Client: Which surface of the target, thymidylate kinase from unclassified Nitrosomonadales, does this antibody Fv cover?

Target sequence: MNKPLFISLEGVDGAGKTTHIHFIEDYFRTKGLPFYMTREPGGTDLGEKLRLLLLHEEMDALTETMLMFAARCEHIQTIIKPKLDQGITVVSDRFTDATYAYQAGGKGVDARSIDVLKSLVQKDLDPDLTFLFDVPVEISIERLKDTRTMDKFEREEPIFHQSIRNAYLDLAQSFPQRFHVLNGTHAIEAIQDEIKLILDRRLG

Starting Fv: VH: QVQLQQSGTELKKPGASVKISCKATGYIFTWFYMEWIKQRPGHGLEWIGEINPKNGKTNYNENFKGKATFTANTSSNTVYMQLSSLTSEDSAVYYCARYDIEPGFDYWGQGTLVTVSA VL: DIVMTQSQKFMSTSVGDRVSVTCKASQNIDGALAWYQEKPGQSPKTLIYSAIYQMSGVPDRFTGSASGTDFTLTITNVQSEDLAEYFCQQYYKLPLTFGGGTKLEIK

Folding the sequences together gives this model.
Amino acid sequence: MNKPLFISLEGVDGAGKTTHIHFIEDYFRTKGLPFYMTREPGGTDLGEKLRLLLLHEEMDALTETMLMFAARCEHIQTIIKPKLDQGITVVSDRFTDATYAYQAGGKGVDARSIDVLKSLVQKDLDPDLTFLFDVPVEISIERLKDTRTMDKFEREEPIFHQSIRNAYLDLAQSFPQRFHVLNGTHAIEAIQDEIKLILDRRLG
Amino acid sequence: QVQLQQSGTELKKPGASVKISCKATGYIFTWFYMEWIKQRPGHGLEWIGEINPKNGKTNYNENFKGKATFTANTSSNTVYMQLSSLTSEDSAVYYCARYDIEPGFDYWGQGTLVTVSA
Amino acid sequence: DIVMTQSQKFMSTSVGDRVSVTCKASQNIDGALAWYQEKPGQSPKTLIYSAIYQMSGVPDRFTGSASGTDFTLTITNVQSEDLAEYFCQQYYKLPLTFGGGTKLEIK
């Protein structure tokens, strides 16, 4: 019996993550493997309400971090853990790495505060596999130009994209066994072939 | 509960103008763009444009520049669309809809029928 | 402008069947696609967003899928209340554009 995986997908907006989420969904569906696609912040009824607050209210960066972890706690307890315990692979569009990247890397929250919240909320639950979709900042900005896929109000503060990217790359270097960095400047098919290879190795 | 309540049916003559309202309740009005959509019988749906109620910024479909004008009143949580120089081509049902990046248009108004006839 | 094409304008099916409504984008839209249901005499209702995710309260028999620029809304175990017109819509770039619609009849 195949062991379920907890897979997370990470990257700045404009790195191509959405296109490859659909490829990963198709991978599990065509293989007939049990899977569940979810996202953060969100993924639960409560989490989706908290997502609205996080996207639309101005707040202190530590408050923002605590709300991210409140939503994450609900997500783990009601979705992620139960699905994994049922033998269902979980694929999450963002997880705790995004909090390190956005709140610590982008907004300057002390990573030690995030460490404390992580320990409280997820204990030793980490993704088994993280796909990081990476592009140079100039390319992500050009791809997002004139698009509607970002929060319209967040577009007023574009300068922290570089800090977020750097924080993600630092995480990938610190956890090389879990992270697979995908070069978002490569052809879509080449990136998808690489994803397929990694998933085939892990799922047999 | 989110609700978008539009003004009632309008009967107009060619050359006139009409102003349609869309009153939002159940959410924070300034957090979301408001979209306007035209539906003519047998012609599907056509995006007219949008307004950001927070700052009044608008984006119009090129086909509706000069035809449609959006305004917002944050005191009454109401968005307005004015259609000018009405012709028979403007006879349609007009919808307002709330935009969120995900899930796109999540709530729709009930529609306002505009009929332009001599 | 991004053109959204629903090649089938009209489809007929029976209760209990499986039906697929298709939509093609003229360029990559990075999965920013919604499916709407418009029942007779009612305003449109959002069924699917981001091509694959159900809106809250939408029955599990409605699913979305994507392959490149080809998008599909699948309805399994079709019910009589599924009589409606179904529209795809891209929200990747302005102007926002809709497919031409597919009317589903239930025999």

Consultant: It covers helices around His22 and Arg51, a strand bearing Arg39, and the loop containing Arg148. All structures and binding effects here are computed, not measured. Numbering runs sequentially along each chain, and residues without a heavy-chain or light-chain label are the target's.

Client: The first trial is heavy-chain P103F/light-chain L94N. The proline has no steady contact, and the leucine rests against Arg148. What happens?

Consultant: The pair is computed to be strongly favorable and becomes the current lead. The asparagine hydrogen-bonds to Arg148, while the phenylalanine brushes Arg39, Glu48 and Arg51. Heavy-chain Glu102 also settles against Arg39, and light-chain Tyr53 against Met37. A polar partner plausibly suits Arg148, though either substitution could be responsible.

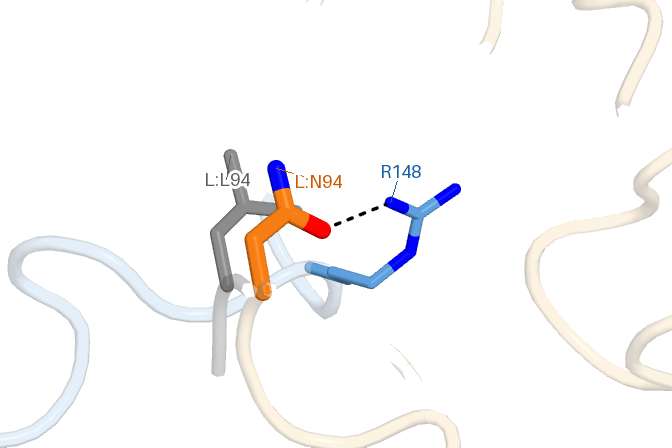
Light-chain L94N beside Arg148, with the old side chain gray, the new one orange and target residues blue. Only one of the repeated predictions is pictured each time, with dashes for its possible hydrogen bonds; some don't hold up in repeat predictions, and the text doesn't count them.

Client: What about heavy-chain E50Y/light-chain N94Y? The glutamate forms a salt bridge with Arg148, and the asparagine hydrogen-bonds to it.

Consultant: This is computed to be strongly unfavorable. No reliable binding arrangement emerges, so new contacts are unknown. Losing an acid and adding bulky rings probably disrupts the arginine's surroundings.

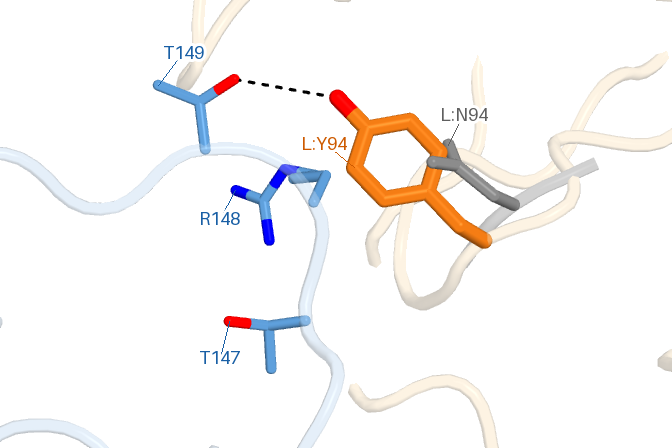
Light-chain N94Y near Thr147, Arg148 and Thr149.

Client: And heavy-chain F32Y/light-chain S50V? The phenylalanine touches Leu52, and the serine has a backbone hydrogen bond with His22.

Consultant: Although chemically modest, the pair is computed to be very unfavorable. The complex becomes uncertain, and the earlier contacts don't explain why.

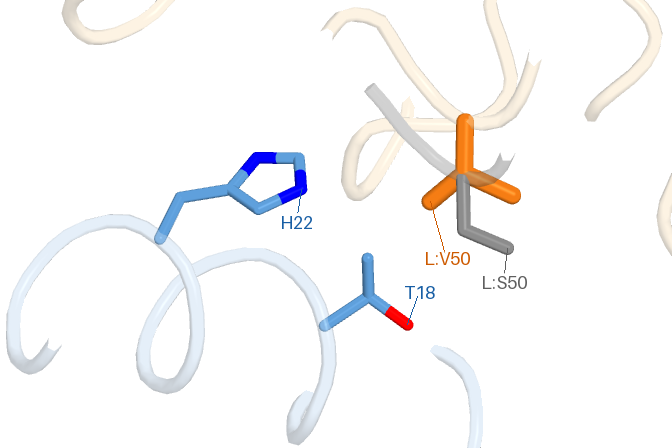
Light-chain S50V near Thr18 and His22.

Client: Next is heavy-chain E102R with light-chain D30W/K93Y. The glutamate lies against Arg51 and salt-bridges Arg39, the aspartate grazes Thr18 and Thr19, and the lysine touches Thr147.

Consultant: The result is computed to be highly unfavorable, with no dependable placement. A positive charge beside the target's arginines may be repelled, but the new aromatics could also contribute.

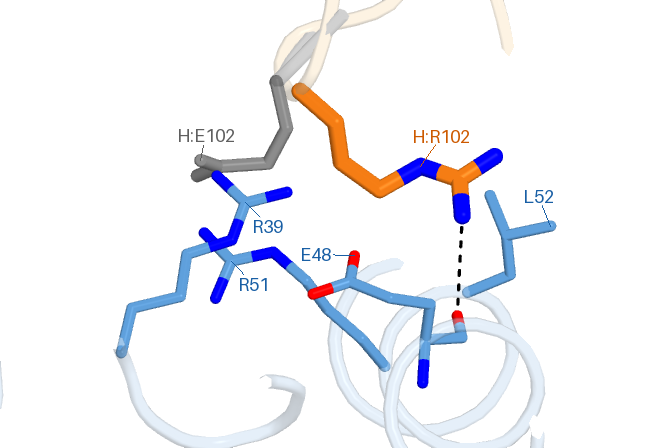
Heavy-chain E102R among Arg39, Glu48, Arg51 and Leu52.

Client: How does heavy-chain E50Y with light-chain D30F/I52F fare? The glutamate pairs with Arg148, the aspartate skims Thr18 and Thr19, and the isoleucine meets His22 and Glu25.

Consultant: It is computed to be sharply unfavorable, and the docking is unresolved. Both trials containing E50Y suggest that its salt bridge matters, though neither isolates it.

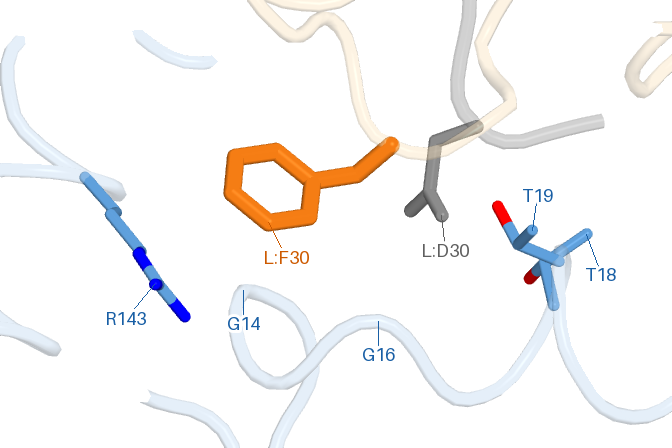
Light-chain D30F near Gly14, Gly16, Thr18, Thr19 and Arg143.

Client: Consider light-chain Y92F/N94H. The tyrosine touches Thr147 and shares a backbone hydrogen bond with Arg148, which the asparagine also bonds to.

Consultant: That is computed to be strongly unfavorable, leaving no trustworthy model. Phenylalanine could keep a backbone bond, so the missing hydroxyl or the replaced amide seems a likelier cause.

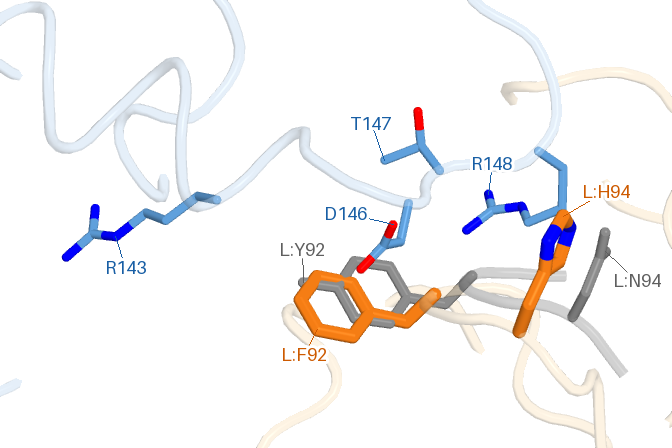
Light-chain Y92F/N94H near Arg143, Asp146, Thr147 and Arg148.

Client: What of heavy-chain F32N with light-chain G31F/Y49F? The phenylalanine contacts Leu52, the glycine just reaches Thr18 and His22, and the tyrosine grazes Arg39.

Consultant: Together they are computed to be very unfavorable, with no settled orientation. Asparagine is a poor partner for leucine, and a ring may not fit where glycine sits.

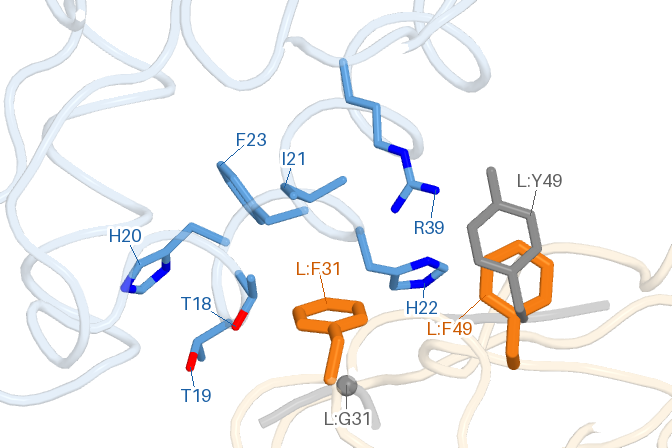
Light-chain G31F/Y49F with Thr18, Thr19, His22 and Arg39.

Client: Then light-chain S56N/Y92I? The serine lightly touches Asp45, and the tyrosine adjoins Thr147 and Arg148.

Consultant: A computed effect that is heavily unfavorable, again without a reliable arrangement. Isoleucine may not reproduce the tyrosine's flat fit against the loop.

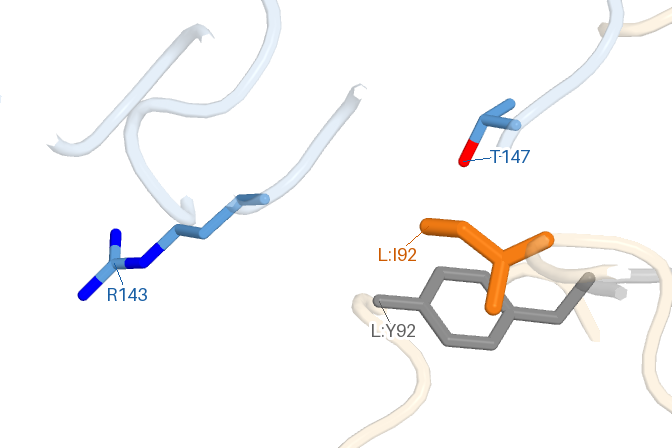
Light-chain Y92I near Arg143 and Thr147.

Client: And light-chain G31Y/S56K/N94Q? The glycine skims Thr18 and His22, the serine skims Asp45, and the asparagine bonds to Arg148.

Consultant: The set is computed to be strongly unfavorable, and its placement is unclear. Tyrosine might crowd the helix, or the longer glutamine might misplace its amide.

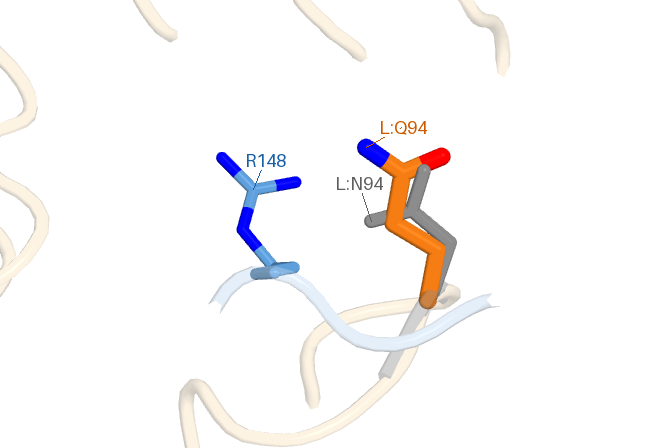
Light-chain N94Q beside Arg148, overlaid on the earlier design's pose.

Client: Now heavy-chain W31N/N55T. The tryptophan lies across Leu52, Leu53, His56 and Glu57, with a backbone hydrogen bond to His56. The asparagine has no lasting contact.

Consultant: This is computed to be highly unfavorable, yielding no credible complex. Losing the broad ring over the leucines is the likeliest explanation.

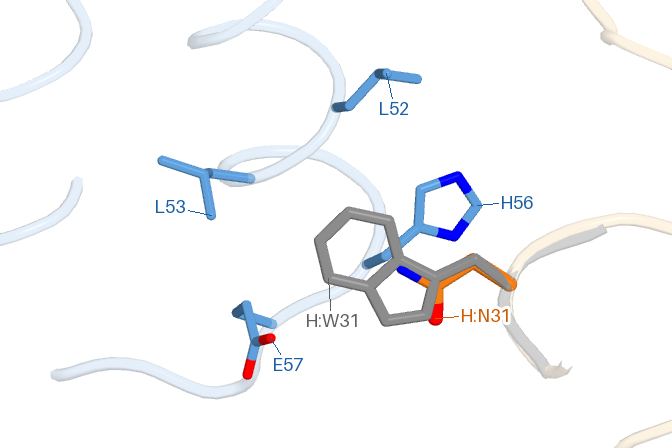
Heavy-chain W31N near Leu52, Leu53, His56 and Glu57, overlaid on the earlier pose.

Client: What about light-chain S56K/K93L/L96H? The original residues touch Asp45 faintly, Thr147 and Arg148, respectively.

Consultant: The combination is computed to be very unfavorable, and the binding geometry is undetermined. Disturbing the contacts with the Arg148 loop may be the cost.

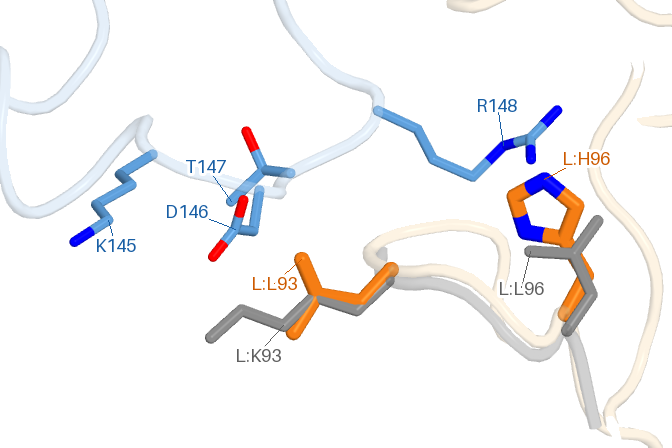
Light-chain K93L/L96H near Lys145, Asp146, Thr147 and Arg148, overlaid on the earlier pose.

Client: Take heavy-chain W31N with light-chain A32H/Y92H. The tryptophan covers the Leu52 patch, the alanine has no steady partner, and the tyrosine meets Thr147 and Arg148.

Consultant: It is computed to be severely unfavorable, with no convincing fit. Large aromatics are lost at separate patches, and either loss might suffice.

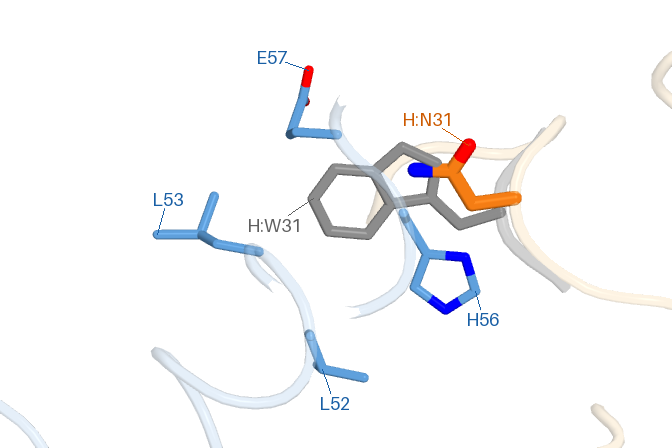
Heavy-chain W31N with Leu52, Leu53, His56 and Glu57, overlaid on the earlier pose.

Client: And heavy-chain I28L/light-chain S50R? The isoleucine makes no regular contact, and the serine has its backbone bond with His22.

Consultant: The pair is computed to be strongly unfavorable. Yet the arginine keeps that bond and the leucine grazes Glu57, so the contacts don't account for the drop.

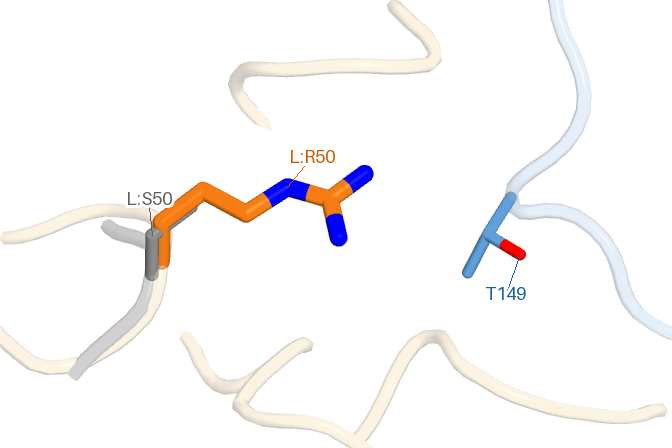
Light-chain S50R with Thr149.

Client: Next, heavy-chain F32T/E102H with light-chain I52M. The phenylalanine meets Leu52, the glutamate Arg39 and Arg51, and the isoleucine His22 and Glu25.

Consultant: This is computed to be highly unfavorable and gives no dependable structure, so the first trial's design remains the current lead. Threonine may cover Leu52 poorly, while histidine gives up the Arg39 salt bridge, perhaps with little in return.

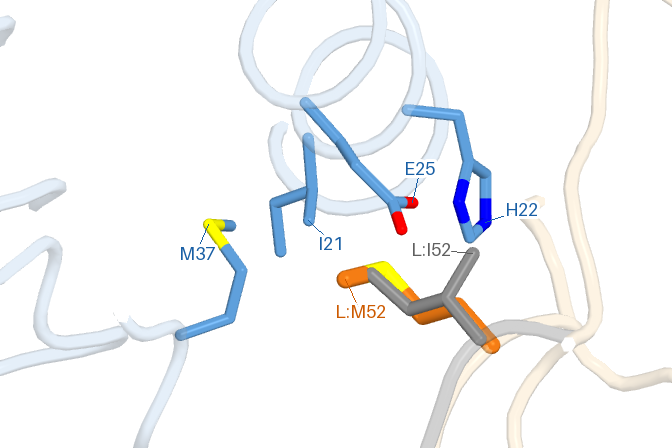
Light-chain I52M near Ile21, His22, Glu25 and Met37.

Client: How about heavy-chain E102W/light-chain S50L? The glutamate salt-bridges Arg39 and touches Arg51, and the serine bonds to His22 through the backbone.

Consultant: The pair is computed to be favorable and becomes the current lead. Tryptophan lies against Arg39, Pro41 and Arg51, while leucine only brushes His22. Hydrogen bonds appear from heavy-chain Tyr99 to Arg148 and light-chain Ser56 to Asp45, although heavy-chain Ile101 loses Met150 and light-chain Ile52 loses Glu25. A broad aromatic face can pair well with arginines and proline, which may outweigh the lost salt bridge, but neither substitution is isolated.

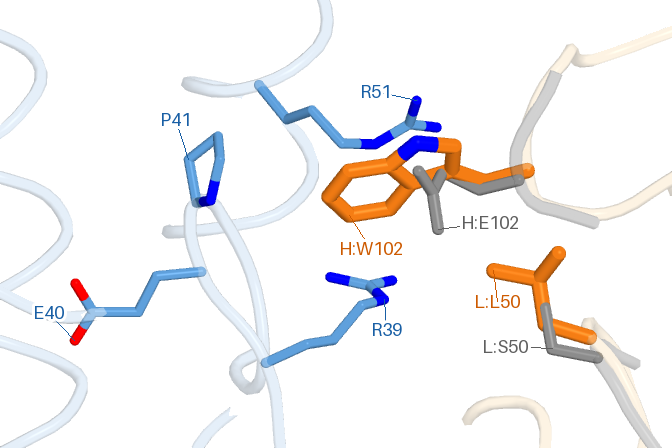
Heavy-chain E102W/light-chain S50L with Arg39, Glu40, Pro41 and Arg51.

Client: And heavy-chain N52D with light-chain A32H/S56K? The asparagine has no steady contact, the alanine now grazes Thr149, and the serine hydrogen-bonds to Asp45.

Consultant: These are computed to be favorable, and all carry forward into the current lead. Lysine salt-bridges Asp45, histidine rests against Thr149, and aspartate finds no steady partner. Light-chain Tyr92 gains Thr149, while light-chain Tyr53 loses Arg39. Charge pairing and fuller loop coverage probably help. S56K and A32H both appear in earlier unfavorable sets, so their companions or the changed lead presumably matter.

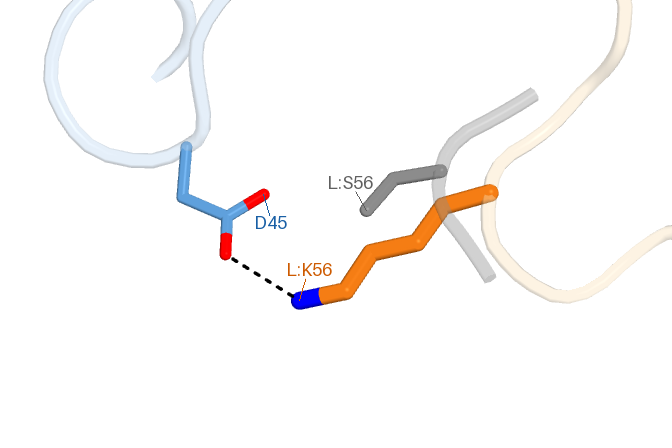
Light-chain S56K beside Asp45.

Client: What about heavy-chain W31D/F103K? The tryptophan spans Leu52, Leu53, His56 and Glu57, and the phenylalanine sits against Glu48.

Consultant: The change is computed to be strongly unfavorable, with no reliable placement. Aspartate probably suits the leucines poorly, and any attraction between lysine and Glu48 appears not to compensate.

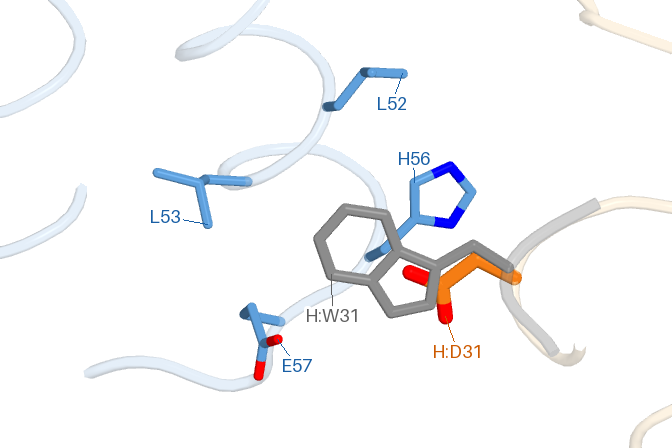
Heavy-chain W31D near Leu52, Leu53, His56 and Glu57, overlaid on the earlier pose.

Client: Which design is best overall?

Consultant: The one combining heavy-chain N52D/E102W/P103F with light-chain A32H/S50L/S56K/L94N. It is computed to be far more favorable than the start, with moderate confidence in its interface.

Final Fv: VH: QVQLQQSGTELKKPGASVKISCKATGYIFTWFYMEWIKQRPGHGLEWIGEIDPKNGKTNYNENFKGKATFTANTSSNTVYMQLSSLTSEDSAVYYCARYDIWFGFDYWGQGTLVTVSA VL: DIVMTQSQKFMSTSVGDRVSVTCKASQNIDGHLAWYQEKPGQSPKTLIYLAIYQMKGVPDRFTGSASGTDFTLTITNVQSEDLAEYFCQQYYKNPLTFGGGTKLEIK

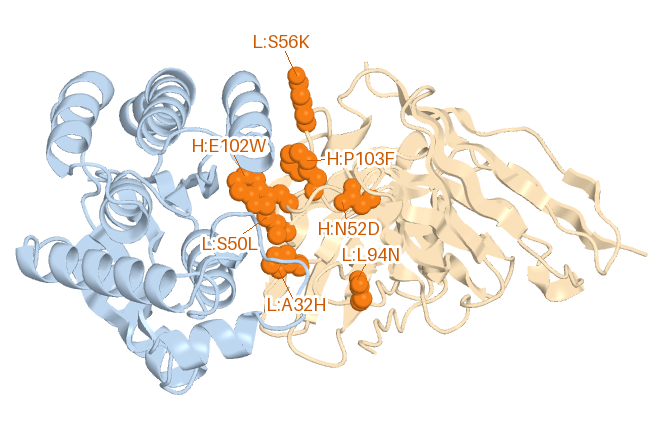
The final complex, with the target pale blue, the binder pale orange and side chains that differ from the start as orange spheres.

Client: So what does this target want from a binder?

Consultant: The predictions favor surrounding Arg148 with acids at heavy-chain 35 and 50, tyrosines at heavy-chain 99 and light-chain 92, and asparagine and leucine at light-chain 94 and 96. They favor heavy-chain Trp31 and Phe32 over the Leu52 patch, heavy-chain Asp100 paired with Arg51, and heavy-chain Trp102 against Arg39 and Pro41. Light-chain Lys56 complements Asp45, and light-chain His32 covers Thr149.

They argue against small polar residues over the leucines, a positive charge at heavy-chain 102, rings at light-chain 30 or 31, and removing Arg148's partners. Every trial combines substitutions, so these individual preferences remain inferences.